The binder covered a patch of the bacterial transcriptional repressor MprA where a helix ran into an exposed, largely hydrophobic loop, flanked by aromatic and charged side chains from neighbouring helices and a strand.

Target sequence: MKIEDEIKGEGFMSVQHKLRVNLSFTHGWTYERMQQFFAGYDLTAQQYTVLRILRGAFPLSYTTSQILDRMAEKNAGVSRMVDRLQKKELVIKEVSSKDKRLVDVTISYKGHALCERIDEEIKELDNIYNNLSLEEMDQLNDLLDKLRG

Starting antibody Fv: VH: EVQLQESGPSLVKPSQTLSLTCSVTGDSVTRGAVSWIRKFPGNKLEYMGYINFFGDTYYHPSLKSRISITRDTSKNQHYLQLSSVTTEDTATYYCANNILEYWGEGTLVTVSA VL: DIVLTQSPATLSVTPGDSVSLSCRASQSVNNFFHWYQQKSHESPRLLIKYISTSFSGIPSRFSGSGSGTDFTLSINSVETEDFGMYFCQQGHNGLFTFGGGTKLEIK

A model of the two together, with the target as the first chain:
């Protein structure tokens, strides 16, 4: 599907203009499909990322700051995500024994089980790229890296 | 599903360093994190420590001056080192995954002169 | 450290009997509480995880219960393959400790 068809546009002023619009649209397109995948598990993609970090930390508990340190988005609302995950019984919160101002977060057994199910199916996210060959994916990665210098 | 296998010497002399390897196969998301446990004569189990997926370690306080847990993620191997051993360190040593569901077969290490 | 005290130390039974093994914690623990079986010359085998959830492939005659400081492993109609050592384990804040074990032996 050409970008012109997706935005119902009349054309672009330049190849640079088309590229800018295409990058923005394609980001939204992939993001929406990623969220649809995790919505099937009653999660957002960011909530899954929090669970994955806590599974990797286990058996050590992490504070919200330690969770944030491992997230790609450094401005994520981790405390709110932890509260929502706790409400779903996917994580356990406890007041830190070392600093009562801090909360220690650990993945629960239900959280472990959910991550195991997602791990079996997460390769399906890669199917959103199935219109490209592996060679084309490599070239696109190289061009995107080159774009940023 | 995870498989773990311990390897190393079965006999170590007092004051030397005990070195063991845990080789892990199975799902890649679980291979980065390992716990070490030992069983003494008389059936007493002691949790020694762990390394989590991010490389953070915990050592039991009774061992923390003598124990080191490391790994090589490219080889899916984890390493236990216990320095300055005595005959009281004679035990069967196990590695297990981080939630202790899957255990290796164990390896008996005897410390004697 | 949280001390786990298992009782009795030895339990002698006839195949077909139903039994309960007790584990008491020195302070309250979270739901990271497991039961293991270990036969001679074998590694520990996980039976029950998170207090009451059967691990994969474990016969239904094994069940777990409890909360706080008092935990129980129940075996309904003991079979000859069940004889051996049983250990409880807790993992509160990743500070794992094991009980001293209960030996289940034939009467």
């Amino acid at each position: 599907m050409k970008i012109e068809d997706e935005i119902k546009g009349e054309g672009f002023m330049s190849v640079q203009h088309k590229l800018r619009v295409n990058l923005s649209f394609t980001h939204g397109w992939t993001y929406e499909r990623m969220q649809q995948f995790f919505a099937g598990y009653d999660l957002t993609a960011q909530q899954y990322t929090v669970l994955r970090i806590l599974r990797g930390a286990f058996p050590l508990s992490y504070t919200t700051s330690q969770i944030l340190d491992r997230m790609a988005e450094k401005n994520a609302g981790v405390s709110r995500m932890v509260d929502r995950l706790q409400k779903k019984e996917l994580v356990i919160k406890e007041v830190s024994s070392k600093d009562k101002r801090l909360v220690d977060v650990t993945i629960s057994y239900k959280g472990h089980a959910l991550c195991e199910r997602i791990d079996e199916e997460i390769k399906e996210l890669d199917n959103i790229y199935n219109n490209l060959s592996l060679e084309e994916m490599d070239q696109l990665n190289d061009l995107l890296d080159k774009l940023r210098g | 599903e995870v498989q773990l296998q311990e390897s190393g010497p079965s006999l170590v002399k007092p004051s030397q360093t005990l070195s063991l390897t845990c080789s892990v196969t199975g799902d890649s998301v679980t291979r980065g994190a390992v716990s070490w446990i030992r069983k003494f004569p008389g059936n007493k189990l002691e949790y020694m420590g762990y390394i989590n997926f991010f490389g953070d370690t915990y050592y039991h306080p009774s061992l923390k001056s003598r124990i080191s847990i490391t790994r090589d993620t490219s080889k899916n191997q984890h390493y236990l080192q216990l320095s300055s051993v005595t005959t009281e360190d004679t035990a069967t040593y196990y590695c297990a995954n981080n939630i202790l569901e899957y255990w290796g077969e164990g390896t008996l290490v005897t410390v004697s002169a | 450290d949280i001390v786990l005290t298992q009782s009795p130390a030895t339990l002698s039974v006839t195949p077909g009997d139903s039994v309960s093994l007790s584990c008491r914690a020195s302070q309250s623990v979270n739901n990271f509480f497991h039961w293991y079986q270990q036969k001679s010359h074998e590694s520990p085998r996980l039976l029950i995880k998170y207090i009451s959830t059967s691990f994969s492939g474990i016969p239904s005659r094994f069940s777990g219960s409890g909360s706080g400081t008092d935990f129980t492993l129940s075996i309904n109609s003991v079979e000859t393959e069940d004889f051996g050592m049983y250990f409880c384990q807790q993992g509160h804040n990743g500070l794992f400790t094991f009980g001293g074990g209960t030996k289940l032996e034939i009467k």

Every effect on binding reported here came from a computational assessment of modelled structures, not from an experiment. Binder residues are marked heavy or light and numbered sequentially along each chain, not by an antibody scheme; all other residues belong to the target.

## Mutant 1

Heavy p.Asp56Leu and p.Asn98Met were made together. The aspartate had rested against target Leu60 and hydrogen-bonded to Tyr62, and the asparagine had bonded to the Phe58 backbone. The predicted effect on binding was strongly unfavorable. The mutant could not be placed reliably on the target; losing both hydrogen bonds was a plausible cause.

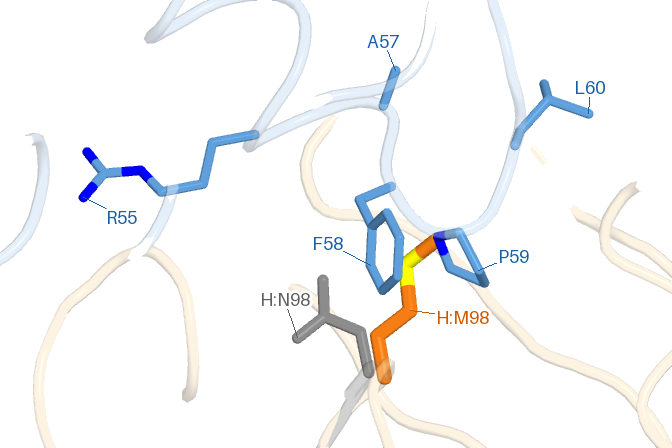
Heavy p.Asn98Met overlaid on the earlier pose near target Phe58 and Pro59, with the old side chain gray, the new one orange and target residues blue. Only one of the repeated predictions is pictured each time, with dashes for its possible hydrogen bonds; the text goes by what most predictions agree on, which may be fewer bonds.

## Mutant 2

Heavy p.Phe54Ser removed a ring that lay among target Ile53, Gly56, Ala57, Tyr62 and Arg70. Relative to the running best, still the starting design, it was predicted to bind far worse. No dependable pose emerged, and serine was probably too small to fill this site.

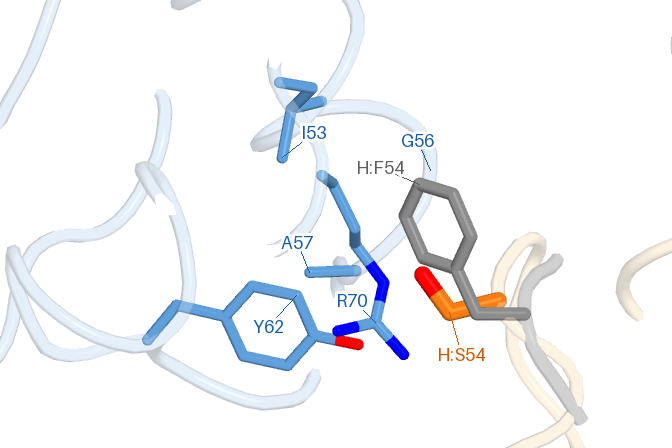
Heavy p.Phe54Ser overlaid on the earlier pose, with target Ile53, Gly56, Ala57, Tyr62 and Arg70.

## Mutant 3

Heavy p.Val29Ser replaced a valine touching target Arg55, and heavy p.Phe53Tyr altered a residue that lay against Gly56 and shared a backbone hydrogen bond with it. The modelled complex was about as tight as the running best, which was retained. Serine made no lasting contact, while tyrosine preserved both interactions with Gly56. Heavy Asp27 also no longer approached the like-charged target Asp119, perhaps offsetting the lost packing.

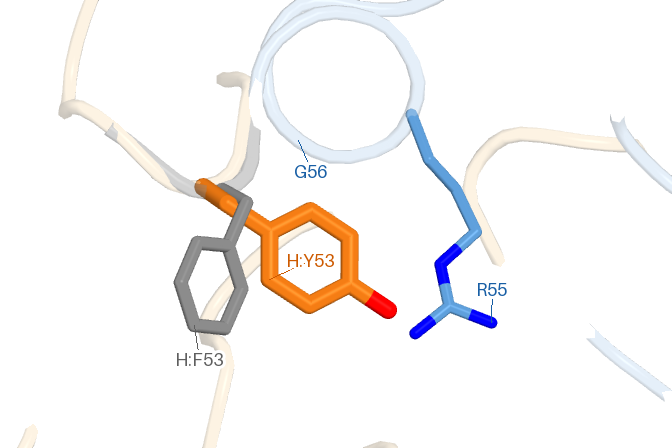
Heavy p.Phe53Tyr beside target Arg55 and Gly56.

## Mutant 4

Heavy p.Asn52Glu changed a residue that contacted target Ala57 and hydrogen-bonded to its backbone. The computed effect was strongly unfavorable, and the binding geometry was uncertain. Glutamate, being longer, charged and unable to donate a hydrogen bond, probably suited this close approach to the backbone poorly.

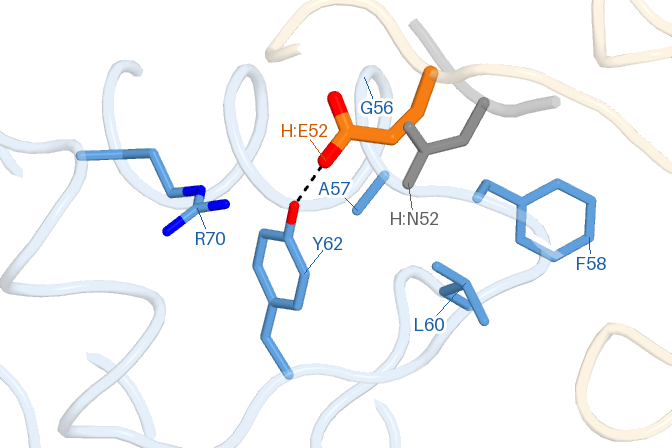
Heavy p.Asn52Glu near target Gly56, Ala57 and Phe58.

## Mutant 5

Heavy p.Arg31Asn was paired with light p.Asn31Asp. The heavy arginine had no persistent target partner, and the light asparagine only grazed Tyr109. The mutant was predicted to bind better and became the running best.

Light Asp31 hydrogen-bonded to the Tyr109 backbone. Elsewhere, light Thr53 met Tyr109, light His92 bonded to Glu94, and heavy Asp56 gained a salt bridge with Arg70 while leaving Leu60. Heavy Val29 lost its packing against Arg55, and heavy Asp27 its proximity to Asp119. A carboxylate is a good acceptor for a backbone amide and may have anchored the light chain, although neither swap was tested alone.

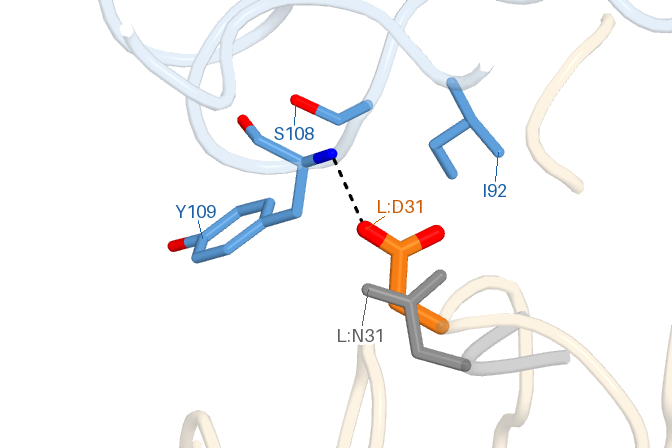
Light p.Asn31Asp with target Ile92, Ser108 and Tyr109.

## Mutant 6

Heavy p.Asn52Leu and p.Phe54Thr replaced the amide bonded to target Ala57 and the ring seated between Ile53 and Tyr62. The complex was predicted to be less tight than the running best. Leucine touched Ala57 and Leu60 without a hydrogen bond, threonine scarcely reached Tyr62, and heavy Phe53 lost its hold on Gly56. The swaps together appeared to loosen heavy CDR2.

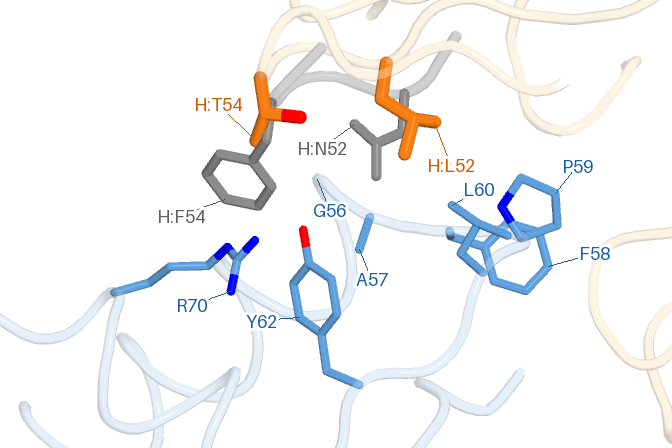
Heavy p.Asn52Leu and p.Phe54Thr near target Gly56, Ala57, Leu60 and Tyr62.

## Mutant 7

Light p.Tyr50Arg removed a ring lying against target Tyr109, while light p.His92Tyr replaced a histidine that touched and hydrogen-bonded to Glu94. The predicted effect was strongly unfavorable. Without a trustworthy pose, lost aromatic packing and a disturbed Glu94 contact both remained possible explanations.

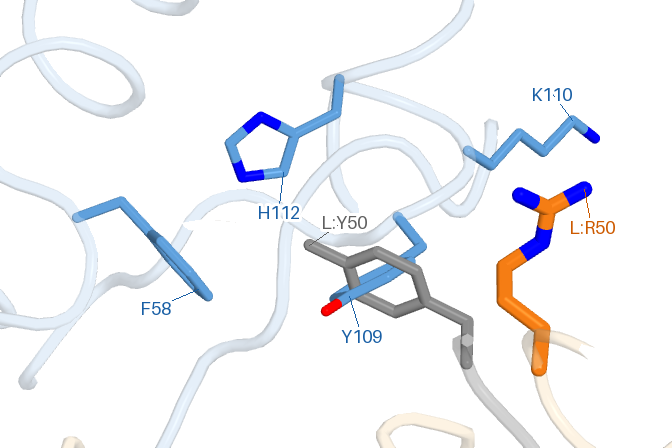
Light p.Tyr50Arg with target Phe58, Tyr109, Lys110 and His112.

## Mutant 8

Light p.Asp31Gly and p.Phe96Thr shortened side chains that had engaged the target Tyr109 backbone and Pro59, respectively. Relative to the running best, the mutant was expected to bind worse. Glycine only brushed Tyr109, and threonine found no stable partner. The contacts of light Thr53 with Tyr109 and the light His92 hydrogen bond to Glu94 were lost, although heavy Asp56 regained Leu60. Either swap could have weakened the light chain's hold.

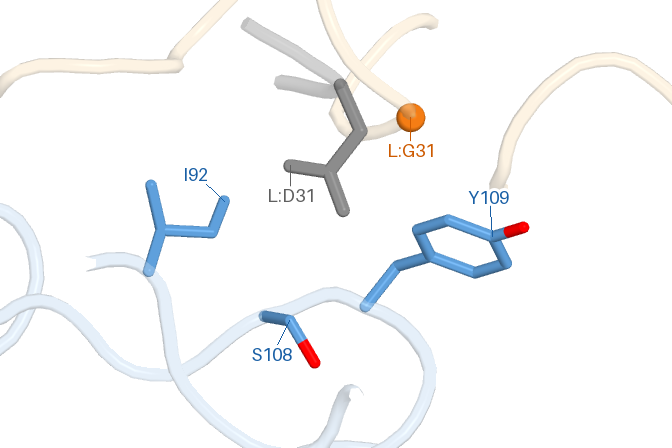
Light p.Asp31Gly with target Ile92, Ser108 and Tyr109.

## Mutant 9

Heavy p.Asn52Tyr and light p.Asn93Tyr replaced asparagines hydrogen-bonded to the target Ala57 backbone and to Glu94, respectively. The modelled complex was far less tight than the running best. Its contacts could not be assigned with confidence, but the rings may have crowded sites suited to small amides.

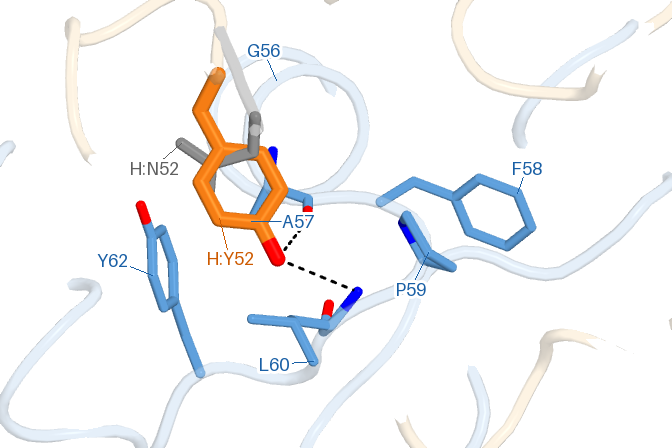
Heavy p.Asn52Tyr near target Ala57, Phe58, Pro59 and Leu60.

## Mutant 10

Heavy p.Asp56Leu, now alone, removed a hydrogen bond to target Tyr62 and a salt bridge with Arg70. Its computed effect was unfavorable. Leucine settled against Leu60, and light Lys49 reached Tyr109, but this packing apparently did not make up for the carboxylate's polar interactions.

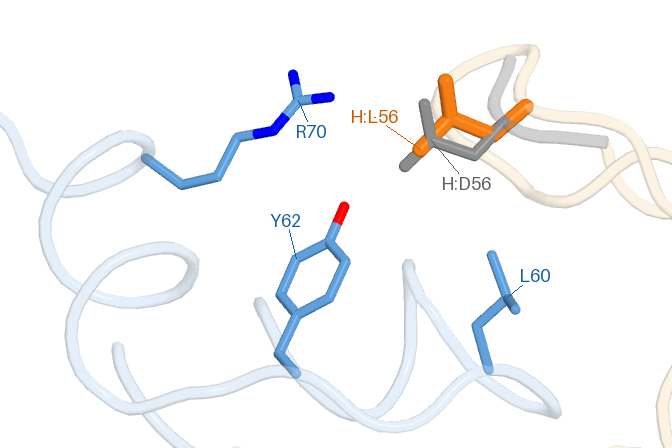
Heavy p.Asp56Leu with target Leu60, Tyr62 and Arg70.

## Mutant 11

Heavy p.Ile99Leu reshaped a CDR3 side chain resting on target Phe58. It was predicted to bind better than the running best and was carried forward. Leucine kept Phe58 and also reached His112, while heavy Asn98 gained packing with Pro59 and heavy Asp56 with Leu60. Moving the branch point outward probably improved the fit enough to outweigh two losses: the Arg70 salt bridge and a backbone hydrogen bond between light Gly94 and Pro59.

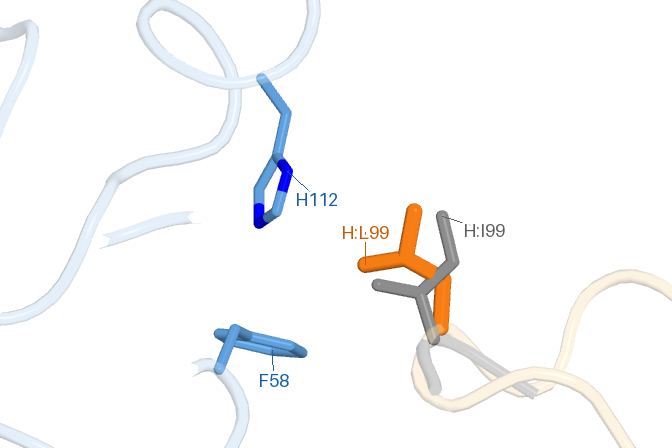
Heavy p.Ile99Leu with target Phe58 and His112.

## Mutant 12

Heavy p.Val29Thr altered a valine that by then only skimmed target Arg55. The complex was computed to be about as tight as the running best, and the swap was not kept. Threonine made only a glancing contact with Asp119, consistent with a peripheral position that contributed little.

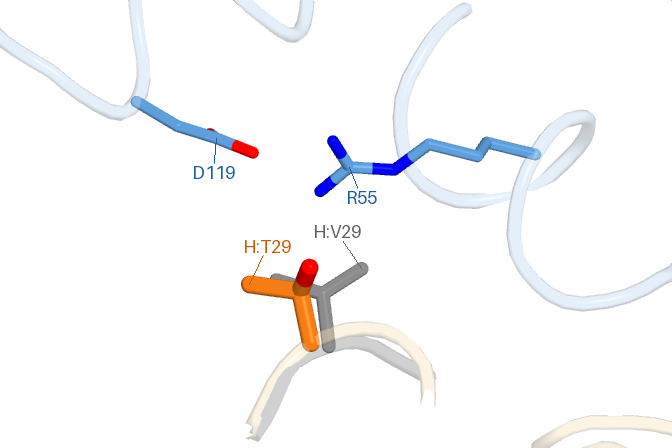
Heavy p.Val29Thr near target Arg55 and Asp119.

## Mutant 13

Heavy p.Phe54Met replaced the ring at the end of the target helix, and heavy p.Asp56Arg replaced the acid contacting Leu60 and Tyr62. The predicted effect was strongly unfavorable, with no reliable pose. Methionine lacks a flat aromatic face, and arginine would have brought positive charge near target Arg70; either could have contributed.

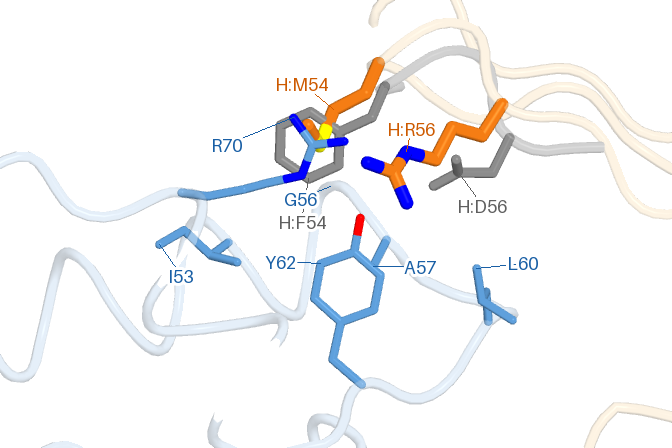
Heavy p.Phe54Met and p.Asp56Arg overlaid on the earlier pose near target Ile53, Leu60, Tyr62 and Arg70.

## Mutant 14

Heavy p.Asp56Glu lengthened the acid touching target Leu60 and bonded to Tyr62, while heavy p.Tyr58Glu changed a residue with no consistent contact. The mutant was predicted to bind better and became the running best.

Heavy Glu56 kept both interactions, added packing against Tyr62 and restored the Arg70 salt bridge. Heavy Glu58 merely grazed Leu60. The extra methylene at heavy position 56 plausibly let the acid reach Arg70 without leaving Leu60, though the two swaps were not separated.

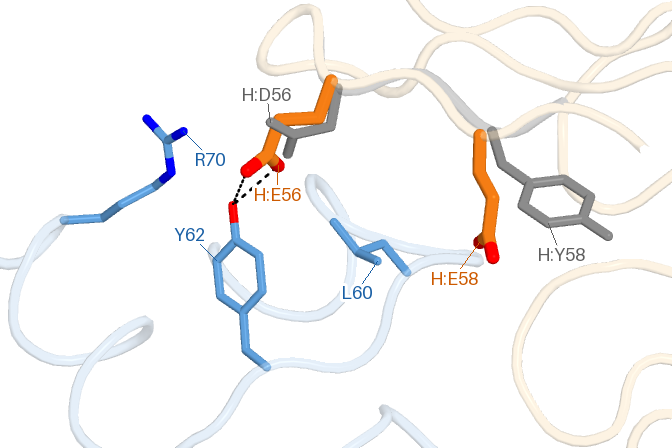
Heavy p.Asp56Glu and p.Tyr58Glu with target Leu60, Tyr62 and Arg70.

## Mutant 15

Heavy p.Phe54Ser and p.Leu99Asp replaced the ring beside target Ile53 and Tyr62 and the leucine spanning Phe58 and His112. The modelled complex was far less tight than the running best. Serine hydrogen-bonded to the Gly56 backbone but lacked the ring's packing, and aspartate touched only Phe58. Heavy Asn98 lost Pro59 and light Phe96 lost Phe58, while light Lys49 gained Tyr109 and light Gly94 bonded to Pro59. The new contacts seemingly could not replace hydrophobic burial.

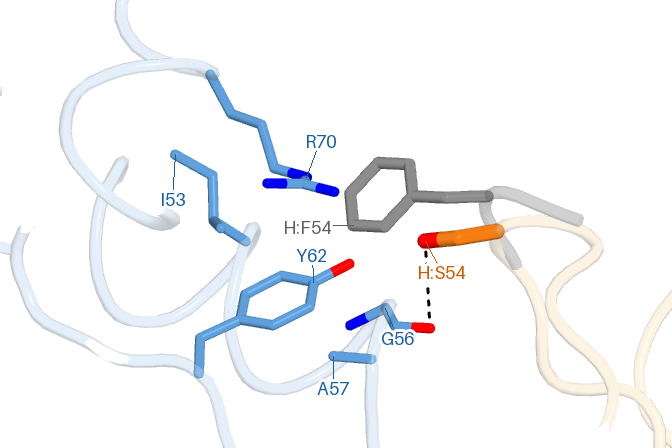
Heavy p.Phe54Ser with target Ile53, Gly56, Ala57, Tyr62 and Arg70.

## Mutant 16

Heavy p.Phe53Ile changed the residue against target Gly56, and heavy p.Glu56Lys reversed the charge engaging Leu60, Tyr62 and Arg70. Relative to the running best, the mutant was expected to bind worse. Isoleucine preserved the packing and backbone bond with Gly56, whereas lysine hardly touched Leu60 and made neither polar interaction. Charge reversal near Arg70 was the likelier cause, but was not isolated.

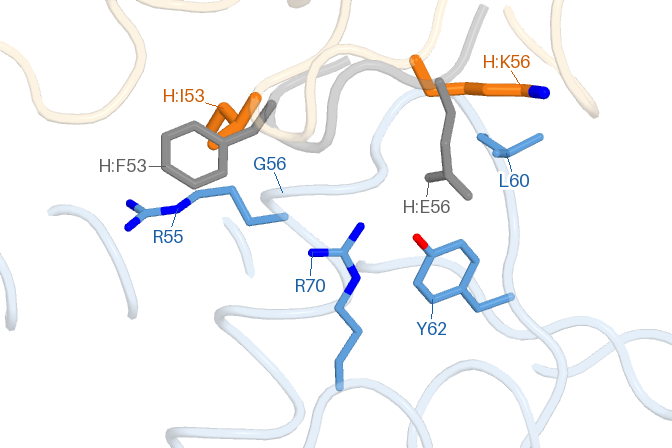
Heavy p.Glu56Lys and p.Phe53Ile near target Gly56, Leu60, Tyr62 and Arg70.

## Mutant 17

Heavy p.Tyr50Trp enlarged a ring covering target Pro59 and Leu60, and heavy p.Phe54Trp enlarged the one among Ile53, Gly56, Ala57, Tyr62 and Arg70. The complex was predicted to be about as tight as the running best, which was retained. Heavy Trp50 kept the same partners, while heavy Trp54 bonded to the Ile53 backbone but left Tyr62. Heavy Asn52 and light Lys49 gained packing; however, the Arg70 salt bridge and the light Phe96 contact with Phe58 disappeared, and heavy Glu101 neared the like-charged Glu116. Gains and losses may have cancelled.

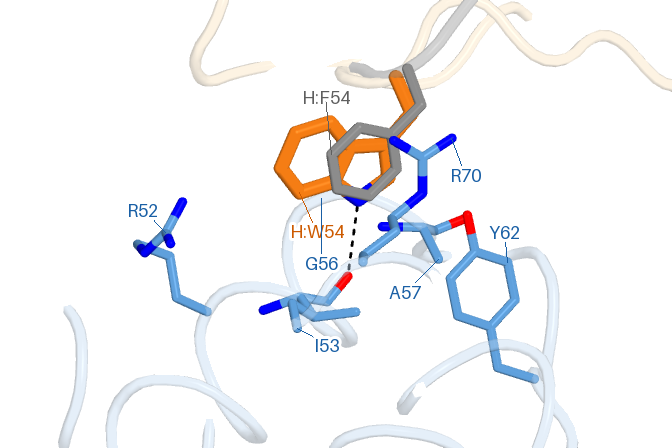
Heavy p.Phe54Trp near target Ile53, Gly56, Ala57, Tyr62 and Arg70.

## Overall design

The best design was mutant 14, carrying heavy p.Arg31Asn, p.Asp56Glu, p.Tyr58Glu and p.Ile99Leu with light p.Asn31Asp. It was predicted to bind far better than the starting Fv, and its interface was modelled with confidence.

Final sequence: VH: EVQLQESGPSLVKPSQTLSLTCSVTGDSVTNGAVSWIRKFPGNKLEYMGYINFFGETEYHPSLKSRISITRDTSKNQHYLQLSSVTTEDTATYYCANNLLEYWGEGTLVTVSA VL: DIVLTQSPATLSVTPGDSVSLSCRASQSVNDFFHWYQQKSHESPRLLIKYISTSFSGIPSRFSGSGSGTDFTLSINSVETEDFGMYFCQQGHNGLFTFGGGTKLEIK

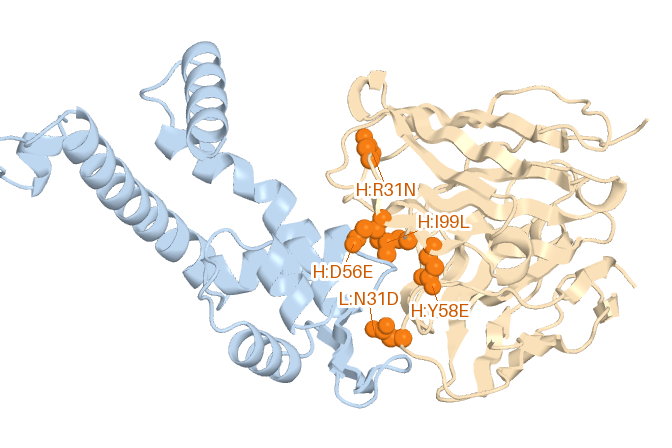
The whole final complex, with the target pale blue, the binder pale orange and side chains that differ from the start as orange spheres.

The predictions favored hydrophobic cover over the target loop from Phe58 to Leu60, supplied by heavy Tyr50 and light Phe32 and Phe96, with leucine at heavy position 99 extending to His112. They also favored a large aromatic at heavy position 54, where only the tryptophan-containing mutant matched phenylalanine. Around this core, the preferred design kept small amides at heavy positions 52 and 98 for the Ala57 and Phe58 backbones, and an acid at heavy position 56, ultimately glutamate, for Tyr62 and Arg70. Light Asp31 engaged the Tyr109 backbone, while light Tyr50 and Thr53 packed against that residue.

Heavy positions 29 and 53 appeared more tolerant. The predictions disfavored nonaromatic residues at heavy position 54, hydrophobic or positive ones at heavy position 56, and every replacement tried for heavy Asn52. Mutants that put an acid at heavy position 99 or removed the rings of light Tyr50 or Phe96 also fared poorly, although that evidence came only from paired swaps.